Interviewer: The target is excinuclease ABC subunit C from Pseudomonadota: MAFYVYMVMNPTTGALYIGHTDDISRRAHEHRHGLLPGWSRDHGCKKLVWYADFESRDAAKQREWQMKKWKRDWKLRQIAEDNPDGVDLYERLNW

The starting binder is a nanobody, numbered sequentially along its chain: EVQLVESGGGVVQPGGSLRLSCVASRITFGIRWMAWYRQTPGNQRDWLATILGETVTRYADSVKGRFTVSRDNAKNTVYLQMNSLRPEDTALYYCRDANHDYWGQGTLVTVSS

Predicted starting complex, target first:
């Protein structure tokens, strides 16, 4: 069983939202289609640009908390390192 | 809608240099996530370099240290500076706007002795 930390981006503005989930496919679908009221929908963060898996929910929550404190350039470096092609990672998820 | 046009390709001897340009023809968006690829006949396009935001860059191992990506927002242009060119760098070079999945038409680079 895996838990995930992820980043979604507004592809026009570059706005970033960070979250955690135990179902990355469902959560990415929800962001993509604007099904989650809140900051990310209000800022159009629909493109899944990064995620990583974790062995426990607590590990994922701790990582999410740490990453929310990162400067923007640190977040962008993590994205560029793991997703240099700039693919919407939703396309890689199994439905 | 954005249109991307690559230029700067040509014929160069091994060890030479070229600078490729990718100009966005529409000015309604910023160049935030741009990447360079190349393609040889019979092969898929290979990722070479990415520029994300203003300063974050990443390079494929095959070009690291020889190629440099940069941008000029005032001109809506991304550059690929290619140094120490080798015959295996011969390819059609493309730029891509990754956030909108737009591709240019490509510019041909030929490295031959």
């Amino acid at each position: 069983m895996a838990f995930y930390v992820y980043m979604v981006m507004n592809p026009t503005t570059g706005a970033l939202y960070i979250g955690h989930t135990d179902d990355i496919s469902r959560r990415a679908h929800e962001h993509r289609h604007g099904l989650l009221p809140g900051w990310s929908r209000d800022h159009g963060c629909k493109k899944l640009v990064w995620y990583a898996d974790f062995e426990s929910r607590d590990a994922a929550k701790q990582r999410e908390w740490q990453m929310k404190k990162w400067k923007r350039d640190w977040k962008l470096r993590q994205i560029a390192e793991d997703n240099p092609d700039g693919v919407d990672l939703y396309e890689r998820l199994n439905w | 809608e954005v249109q991307l046009v690559e230029s700067g390709g040509g014929v160069v001897q091994p060890g030479g240099s070229l600078r490729l340009s990718c100009v966005a023809s529409r000015i309604t968006f910023g160049i935030r996530w741009m990447a360079w690829y190349r393609q040889t006949p019979g092969n898929q396009r290979d990722w070479l370099a990415t520029i994300l935001g203003e300063t974050v860059t990443r390079y494929a191992d095959s070009v690291k240290g020889r190629f440099t990506v940069s941008r000029d927002n005032a001109k809506n242009t991304v550059y690929l500076q290619m140094n120490s060119l080798r015959p295996e760098d011969t390819a059609l070079y493309y730029c891509r706007d990754a956030n909108h999945d737009y591709w240019g038409q490509g510019t041909l680079v030929t490295v031959s002795s």

Where do they meet?

Designer: The site spans a target helix from R72 to E81, loops around P11 and P84, and strand residues including M9, K47 and V49. The binder's CDR2 loop lies along the helix, W33 in CDR1 meets a hydrophobic patch, and CDR3 reaches both target loops. Every structure here is predicted, and every binding outcome is inferred from those structures, never measured.

Interviewer: Binder R32 hydrogen-bonds to target T13, A98 to K47, and N99 to P11 and K47. Does combining R32K, A98G and N99Y favour binding?

Designer: It strongly disfavours predicted binding, leaving no reliable pose. Tyrosine may not reproduce asparagine's bonds, and glycine may loosen CDR3, but their effects can't be separated.

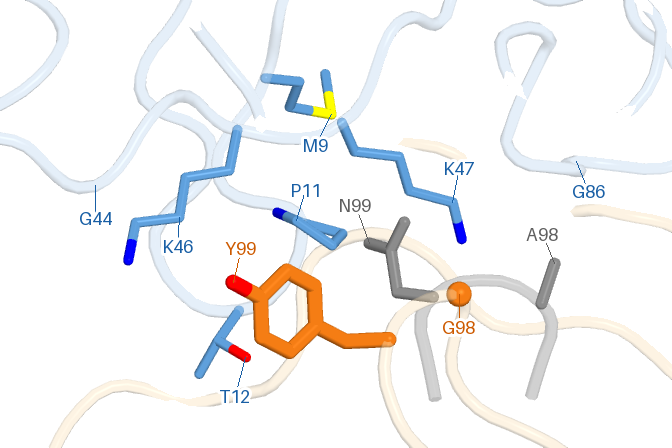
N99Y and A98G near target P11 and K47, with old side chains gray, new ones orange and target residues blue. Throughout, dashed lines are the polar contacts of just the one model drawn; the text counts only contacts that most of the models share.

Interviewer: Binder T55 grazes target D73, V56 rests on L76 and R77, and H100 brushes P11 and T12. Which way does affinity move with T55H, V56I and H100N?

Designer: Downward, in the prediction. H55 hydrogen-bonds to target D73, I56 also reaches it, and N100 stays marginal. Binder I31 takes over from R32 against target T13. These contacts don't clearly explain the decline.

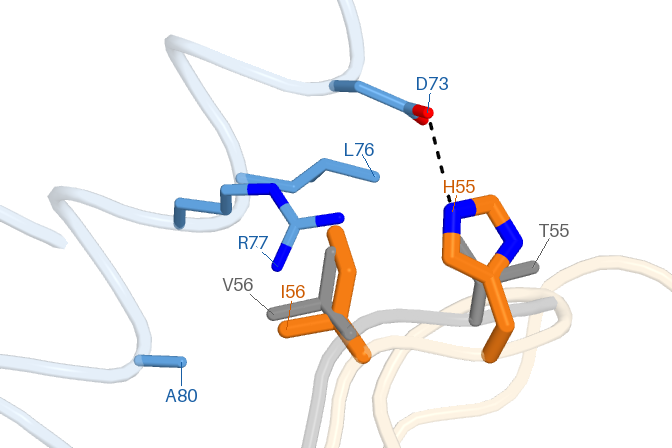
V56I and T55H beside target D73, L76 and R77.

Interviewer: R32L and N99V replace the partners of target T13, P11 and K47. Is binding tighter or looser?

Designer: Looser, as modelled. L32 only skims the target, while V99 keeps contact with target P11 but loses both hydrogen bonds. Losing polar contacts is a plausible cost.

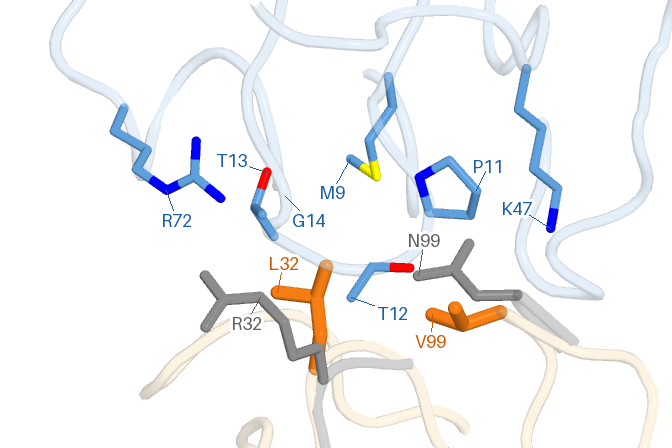
R32L and N99V near target P11, T13 and K47.

Interviewer: Binder W33 lies against target M9, V49, I79 and G86, while R96 bonds to D85 and A98 to K47. Do W33S, R96H and A98E favour binding?

Designer: They heavily disfavour it in the model, and no dependable pose emerges. Serine probably leaves the hydrophobic patch uncovered, though the other mutations may contribute.

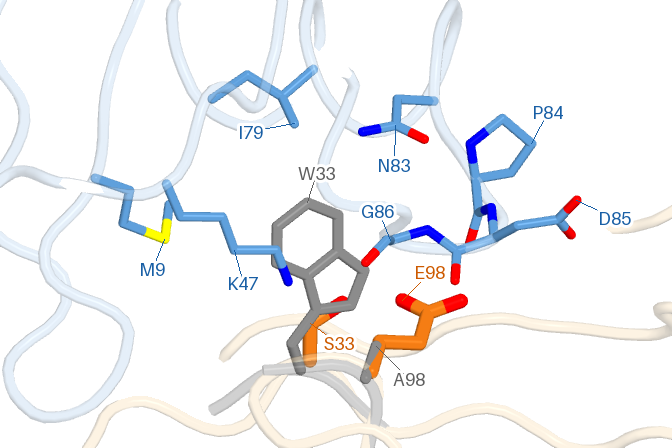
W33S and A98E laid onto the earlier pose, near target M9, K47 and I79.

Interviewer: Binder T50 bonds to target P84's backbone, and R58 leans on A80 and E81. Where do T50W and R58N take affinity?

Designer: Far downward, by prediction, with no trustworthy placement. Tryptophan may be too bulky where threonine makes a close backbone bond.

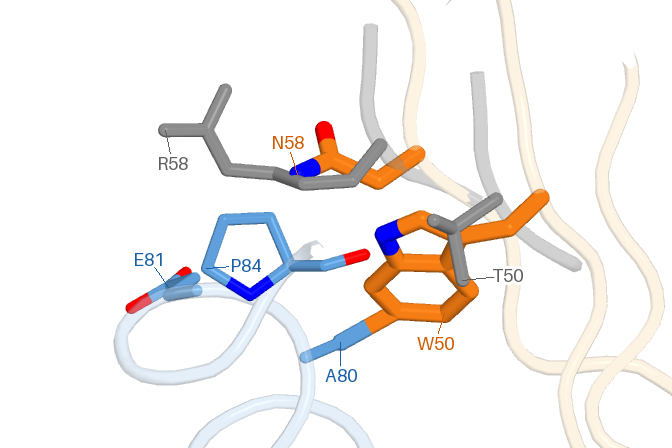
R58N and T50W near target A80, E81 and P84.

Interviewer: Binder L52 contacts target L76, I79 and A80, G53 grazes L76, and H100 brushes P11 and T12. Is a design with L52F, G53Y and H100S tighter or looser?

Designer: Much looser, computationally, and its pose is uncertain. Two new aromatic rings may crowd the target helix.

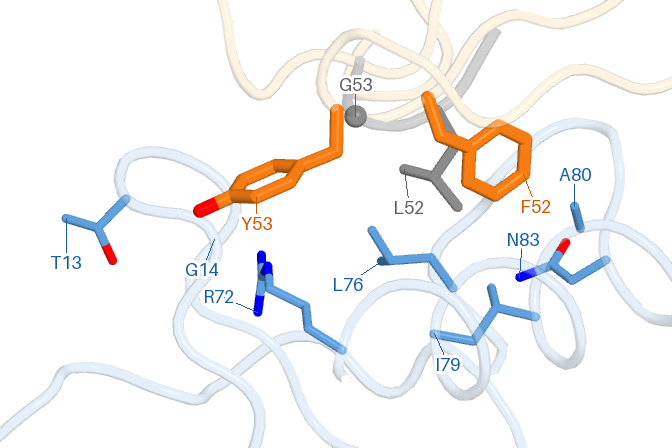
L52F and G53Y near target L76, I79 and A80.

Interviewer: R32F and R58Q change the arginines touching target T13, A80 and E81. Do they favour binding?

Designer: They favour predicted binding, and this becomes the working design. F32 lies against target M9, T13, G14, R72 and L76, with a backbone bond to T12. Q58 keeps target A80, while binder R96 loses its bond to target D85. The ring's broad coverage may explain the gain, but neither mutation is isolated.

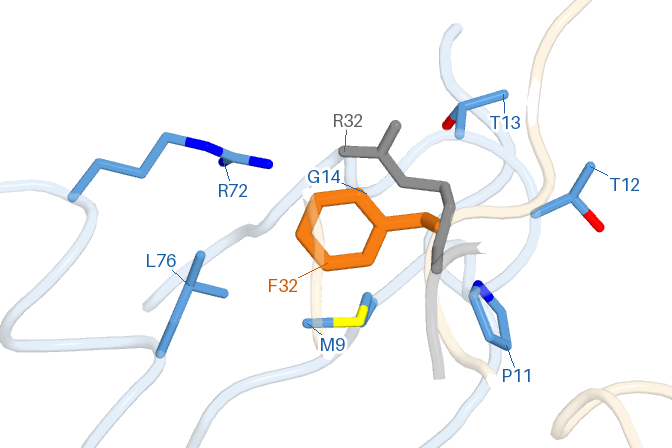
R32F among target M9, T13, G14, R72 and L76.

Interviewer: Binder F32 now covers that patch, L52 touches target L76, and V56 meets D73, L76 and R77. Which way does affinity go with F32Y, L52P and V56Q?

Designer: Steeply downward in the model, without a credible pose. Proline may distort CDR2, and the other mutations put polar groups near hydrophobic surface.

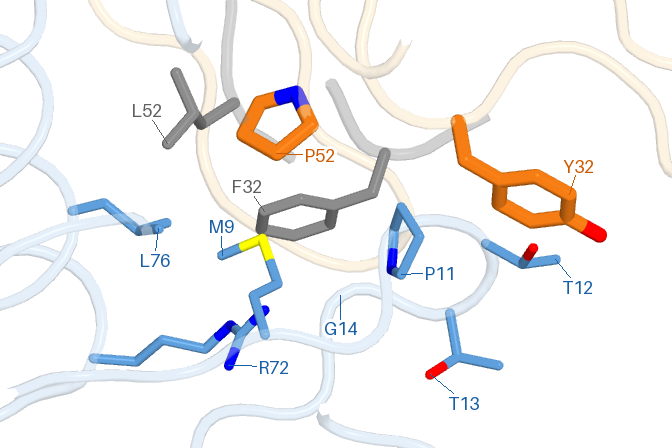
F32Y and L52P near target M9, R72 and L76.

Interviewer: Binder F29 and H100 have no lasting contact here, and G30 grazes target T12. Do F29R, G30R and H100F tighten or loosen binding?

Designer: They are predicted to tighten it, and all three are carried forward. F100 settles on target P11 and T12, while the arginines only skim that loop. Binder R96 and N99 regain their bonds to the target backbone, though F32 and W33 lose theirs. An aromatic ring against proline is a plausible contributor.

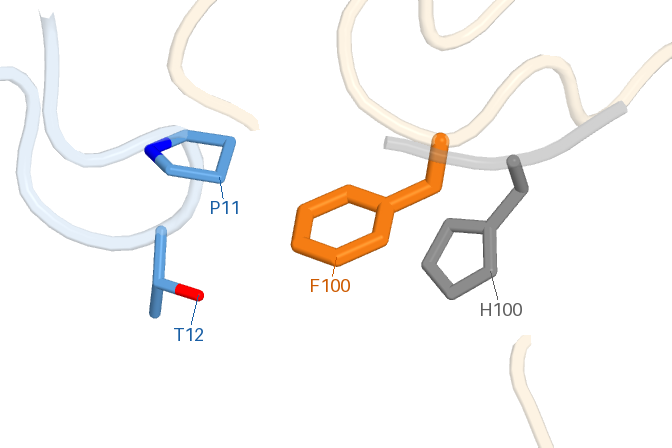
H100F beside target P11 and T12.

Interviewer: Binder V56 sits against target D73, L76 and R77, N99 bonds to P11 and K47, and F100 covers P11 and T12. Which way does affinity move with V56R, N99T and F100L?

Designer: Far downward, by prediction, with no reliable pose. Binder R56 may be repelled by target R77, and the smaller CDR3 side chains may lose their hold.

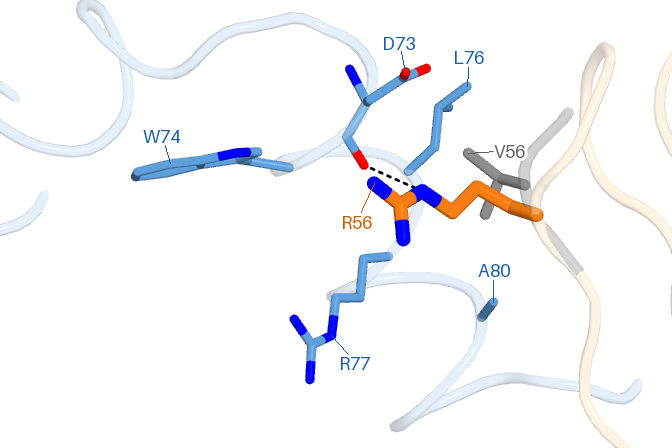
V56R near target D73, L76 and R77.

Interviewer: Binder R29 brushes target T12, R96 bonds to D85, and F100 covers P11 and T12. Do R29K, R96K and F100M favour binding?

Designer: They disfavour modelled binding. K29 stays peripheral, and neither K96 nor M100 holds a steady contact. Binder F32 also slips off target T13. Lysine keeps the charge but perhaps lacks arginine's reach, and methionine lacks the flat ring.

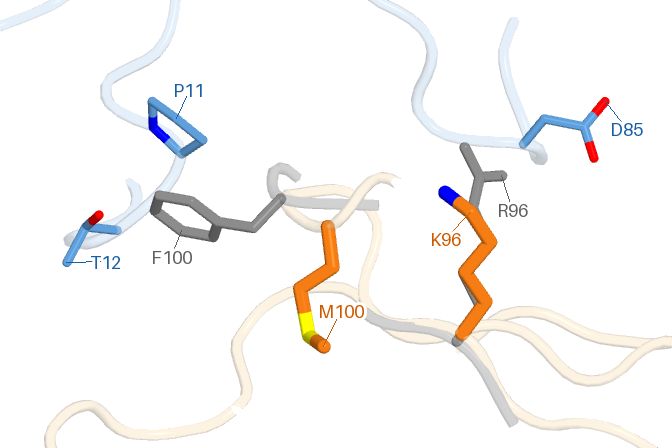
F100M and R96K near target P11, T12 and D85.

Interviewer: Binder F32 touches target M9, T13, G14 and L76, T55 bonds to D73, and Q58 meets A80 and E81. Is binding tighter or looser with F32L, T55S and Q58K?

Designer: Tighter, in the prediction, making this the working design. K58 adds a salt bridge to target E81, while L32 keeps only M9 and S55 merely grazes D73. The charge pair may outweigh those losses. Leucine at 32 is tolerated here, hinting that N99V drives their earlier joint decline.

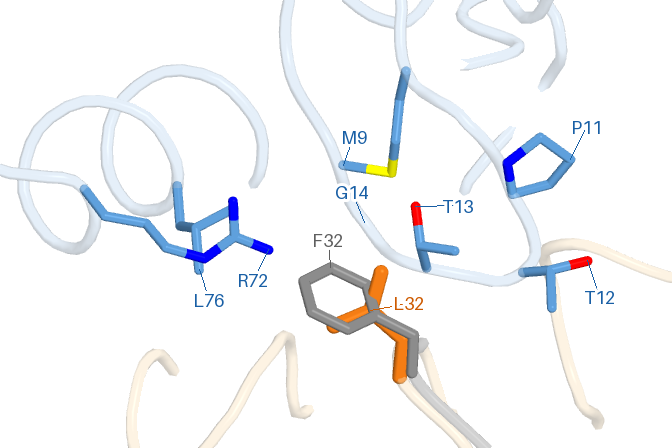
F32L near target M9, T13, G14 and L76.

Interviewer: Binder V56 rests on the target helix, T57's backbone bonds to R77, and F100 covers P11 and T12. Do V56Q, T57W and F100M favour binding?

Designer: They strongly disfavour predicted binding. Q56 bonds to target D73's backbone, but W57 loses steady contact and M100 hardly reaches its loop. The new bond apparently can't compensate.

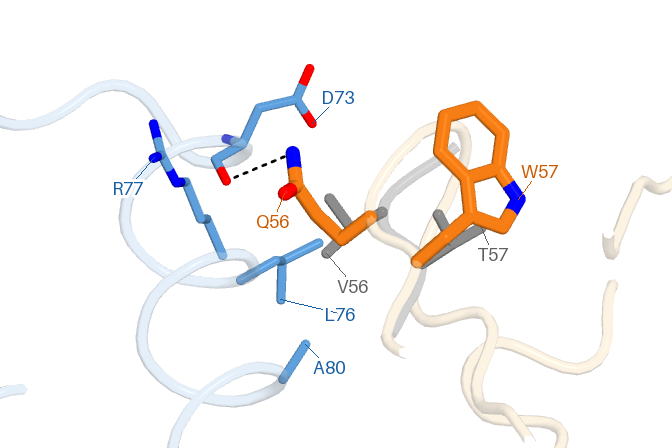
V56Q and T57W near target D73, L76 and R77.

Interviewer: Binder L52 contacts target L76 and I79, V56 meets the same helix, and A98's backbone bonds to K47. Where does affinity go with L52S, V56M and A98Y?

Designer: Sharply downward, as computed, with no settled pose. Serine probably gives up hydrophobic contact, and tyrosine may not fit alanine's space.

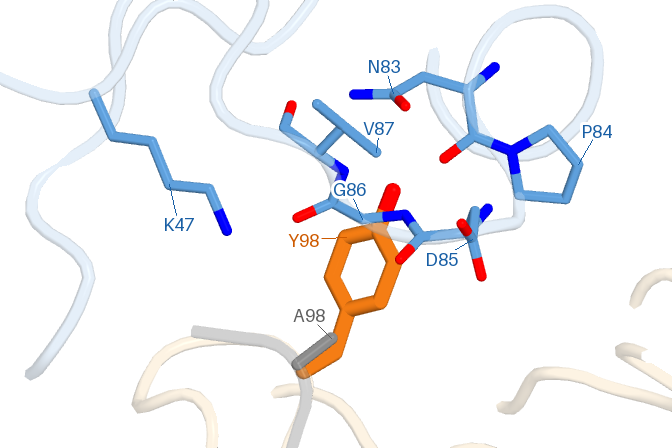
A98Y laid onto the earlier pose, near target K47, D85 and G86.

Interviewer: Binder R29 grazes target T12, G53 grazes L76, and R96 bonds to D85. Do R29H, G53N and R96Y tighten or loosen binding?

Designer: They loosen it greatly in the model. H29 rests on target T12 and N53 bonds to D73, but Y96 scarcely reaches D85, which also loses its bond from binder Y37. Releasing that loop likely outweighs the gains.

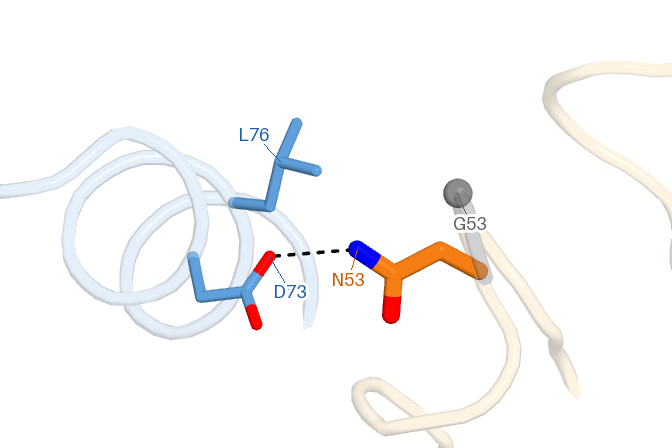
G53N beside target D73 and L76.

Interviewer: Binder W33 covers the hydrophobic patch, V56 meets the helix, and K58 pairs with target E81. Do W33Y, V56W and K58H favour binding?

Designer: They are predicted to disfavour it severely, and no convincing pose remains. A smaller ring at 33, crowding at 56 and a lost charge pair could each contribute.

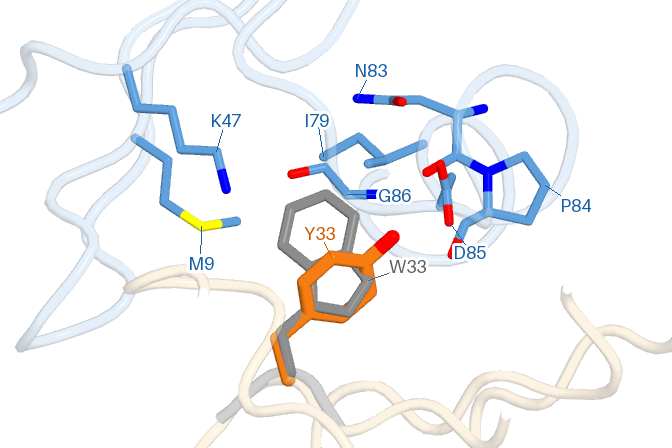
W33Y laid onto the earlier pose, near target M9, I79 and G86.

Interviewer: L52M and R96Y replace the partners of target L76, I79 and D85. Which way does affinity move?

Designer: Far downward, as modelled. M52 shifts onto target I79 and A80, Y96 loses the D85 bond, and binder L32 and W33 both leave target M9. Both designs containing R96Y fall steeply, which suggests arginine matters without isolating it.

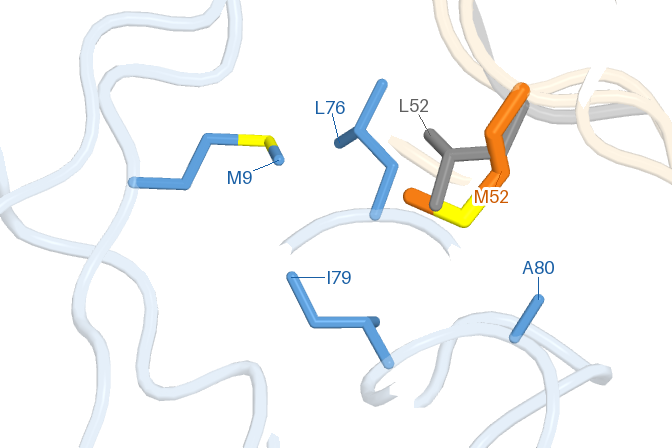
L52M near target M9, L76, I79 and A80.

Interviewer: Which design is best overall?

Designer: The one carrying F29R, G30R, R32L, T55S, R58K and H100F relative to the start. Its predicted binding is far better, with a confidently modelled interface: EVQLVESGGGVVQPGGSLRLSCVASRITRRILWMAWYRQTPGNQRDWLATILGESVTKYADSVKGRFTVSRDNAKNTVYLQMNSLRPEDTALYYCRDANFDYWGQGTLVTVSS

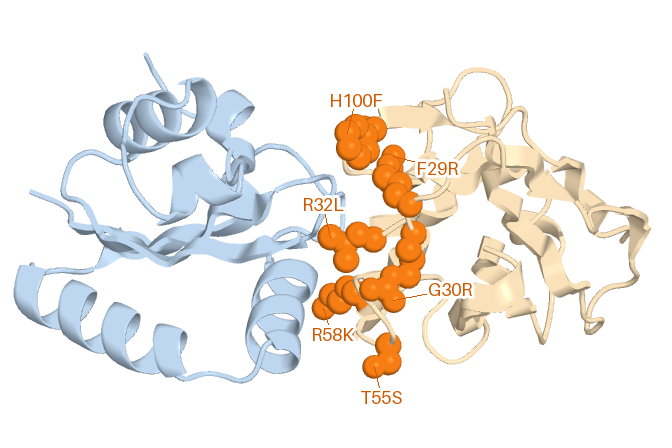
The final complex, with the target pale blue, the binder pale orange and side chains that differ from the start as orange spheres.

Interviewer: What does this target want from a binder?

Designer: The predictions favour a hydrophobic centre: binder W33 over target M9, V49 and I79, leucine or phenylalanine at 32 against M9, and modestly sized L52 and V56 along the helix. At the edges, they favour aromatic rings against prolines, with binder F100 on target P11 and W47 on P84, and a lysine at 58 paired with target E81.

They also favour keeping the hydrogen bonds: binder R96 and Y37 to target D85, T50 to P84, N99 to P11 and K47, and the backbones of T57 and A98 to R77 and K47. Designs that add aromatic bulk to CDR2 or replace binder W33, V56, R96, A98 or N99 all fare worse in the models, sometimes despite new hydrogen bonds. Because the mutations come in groups, each single-position preference remains an inference.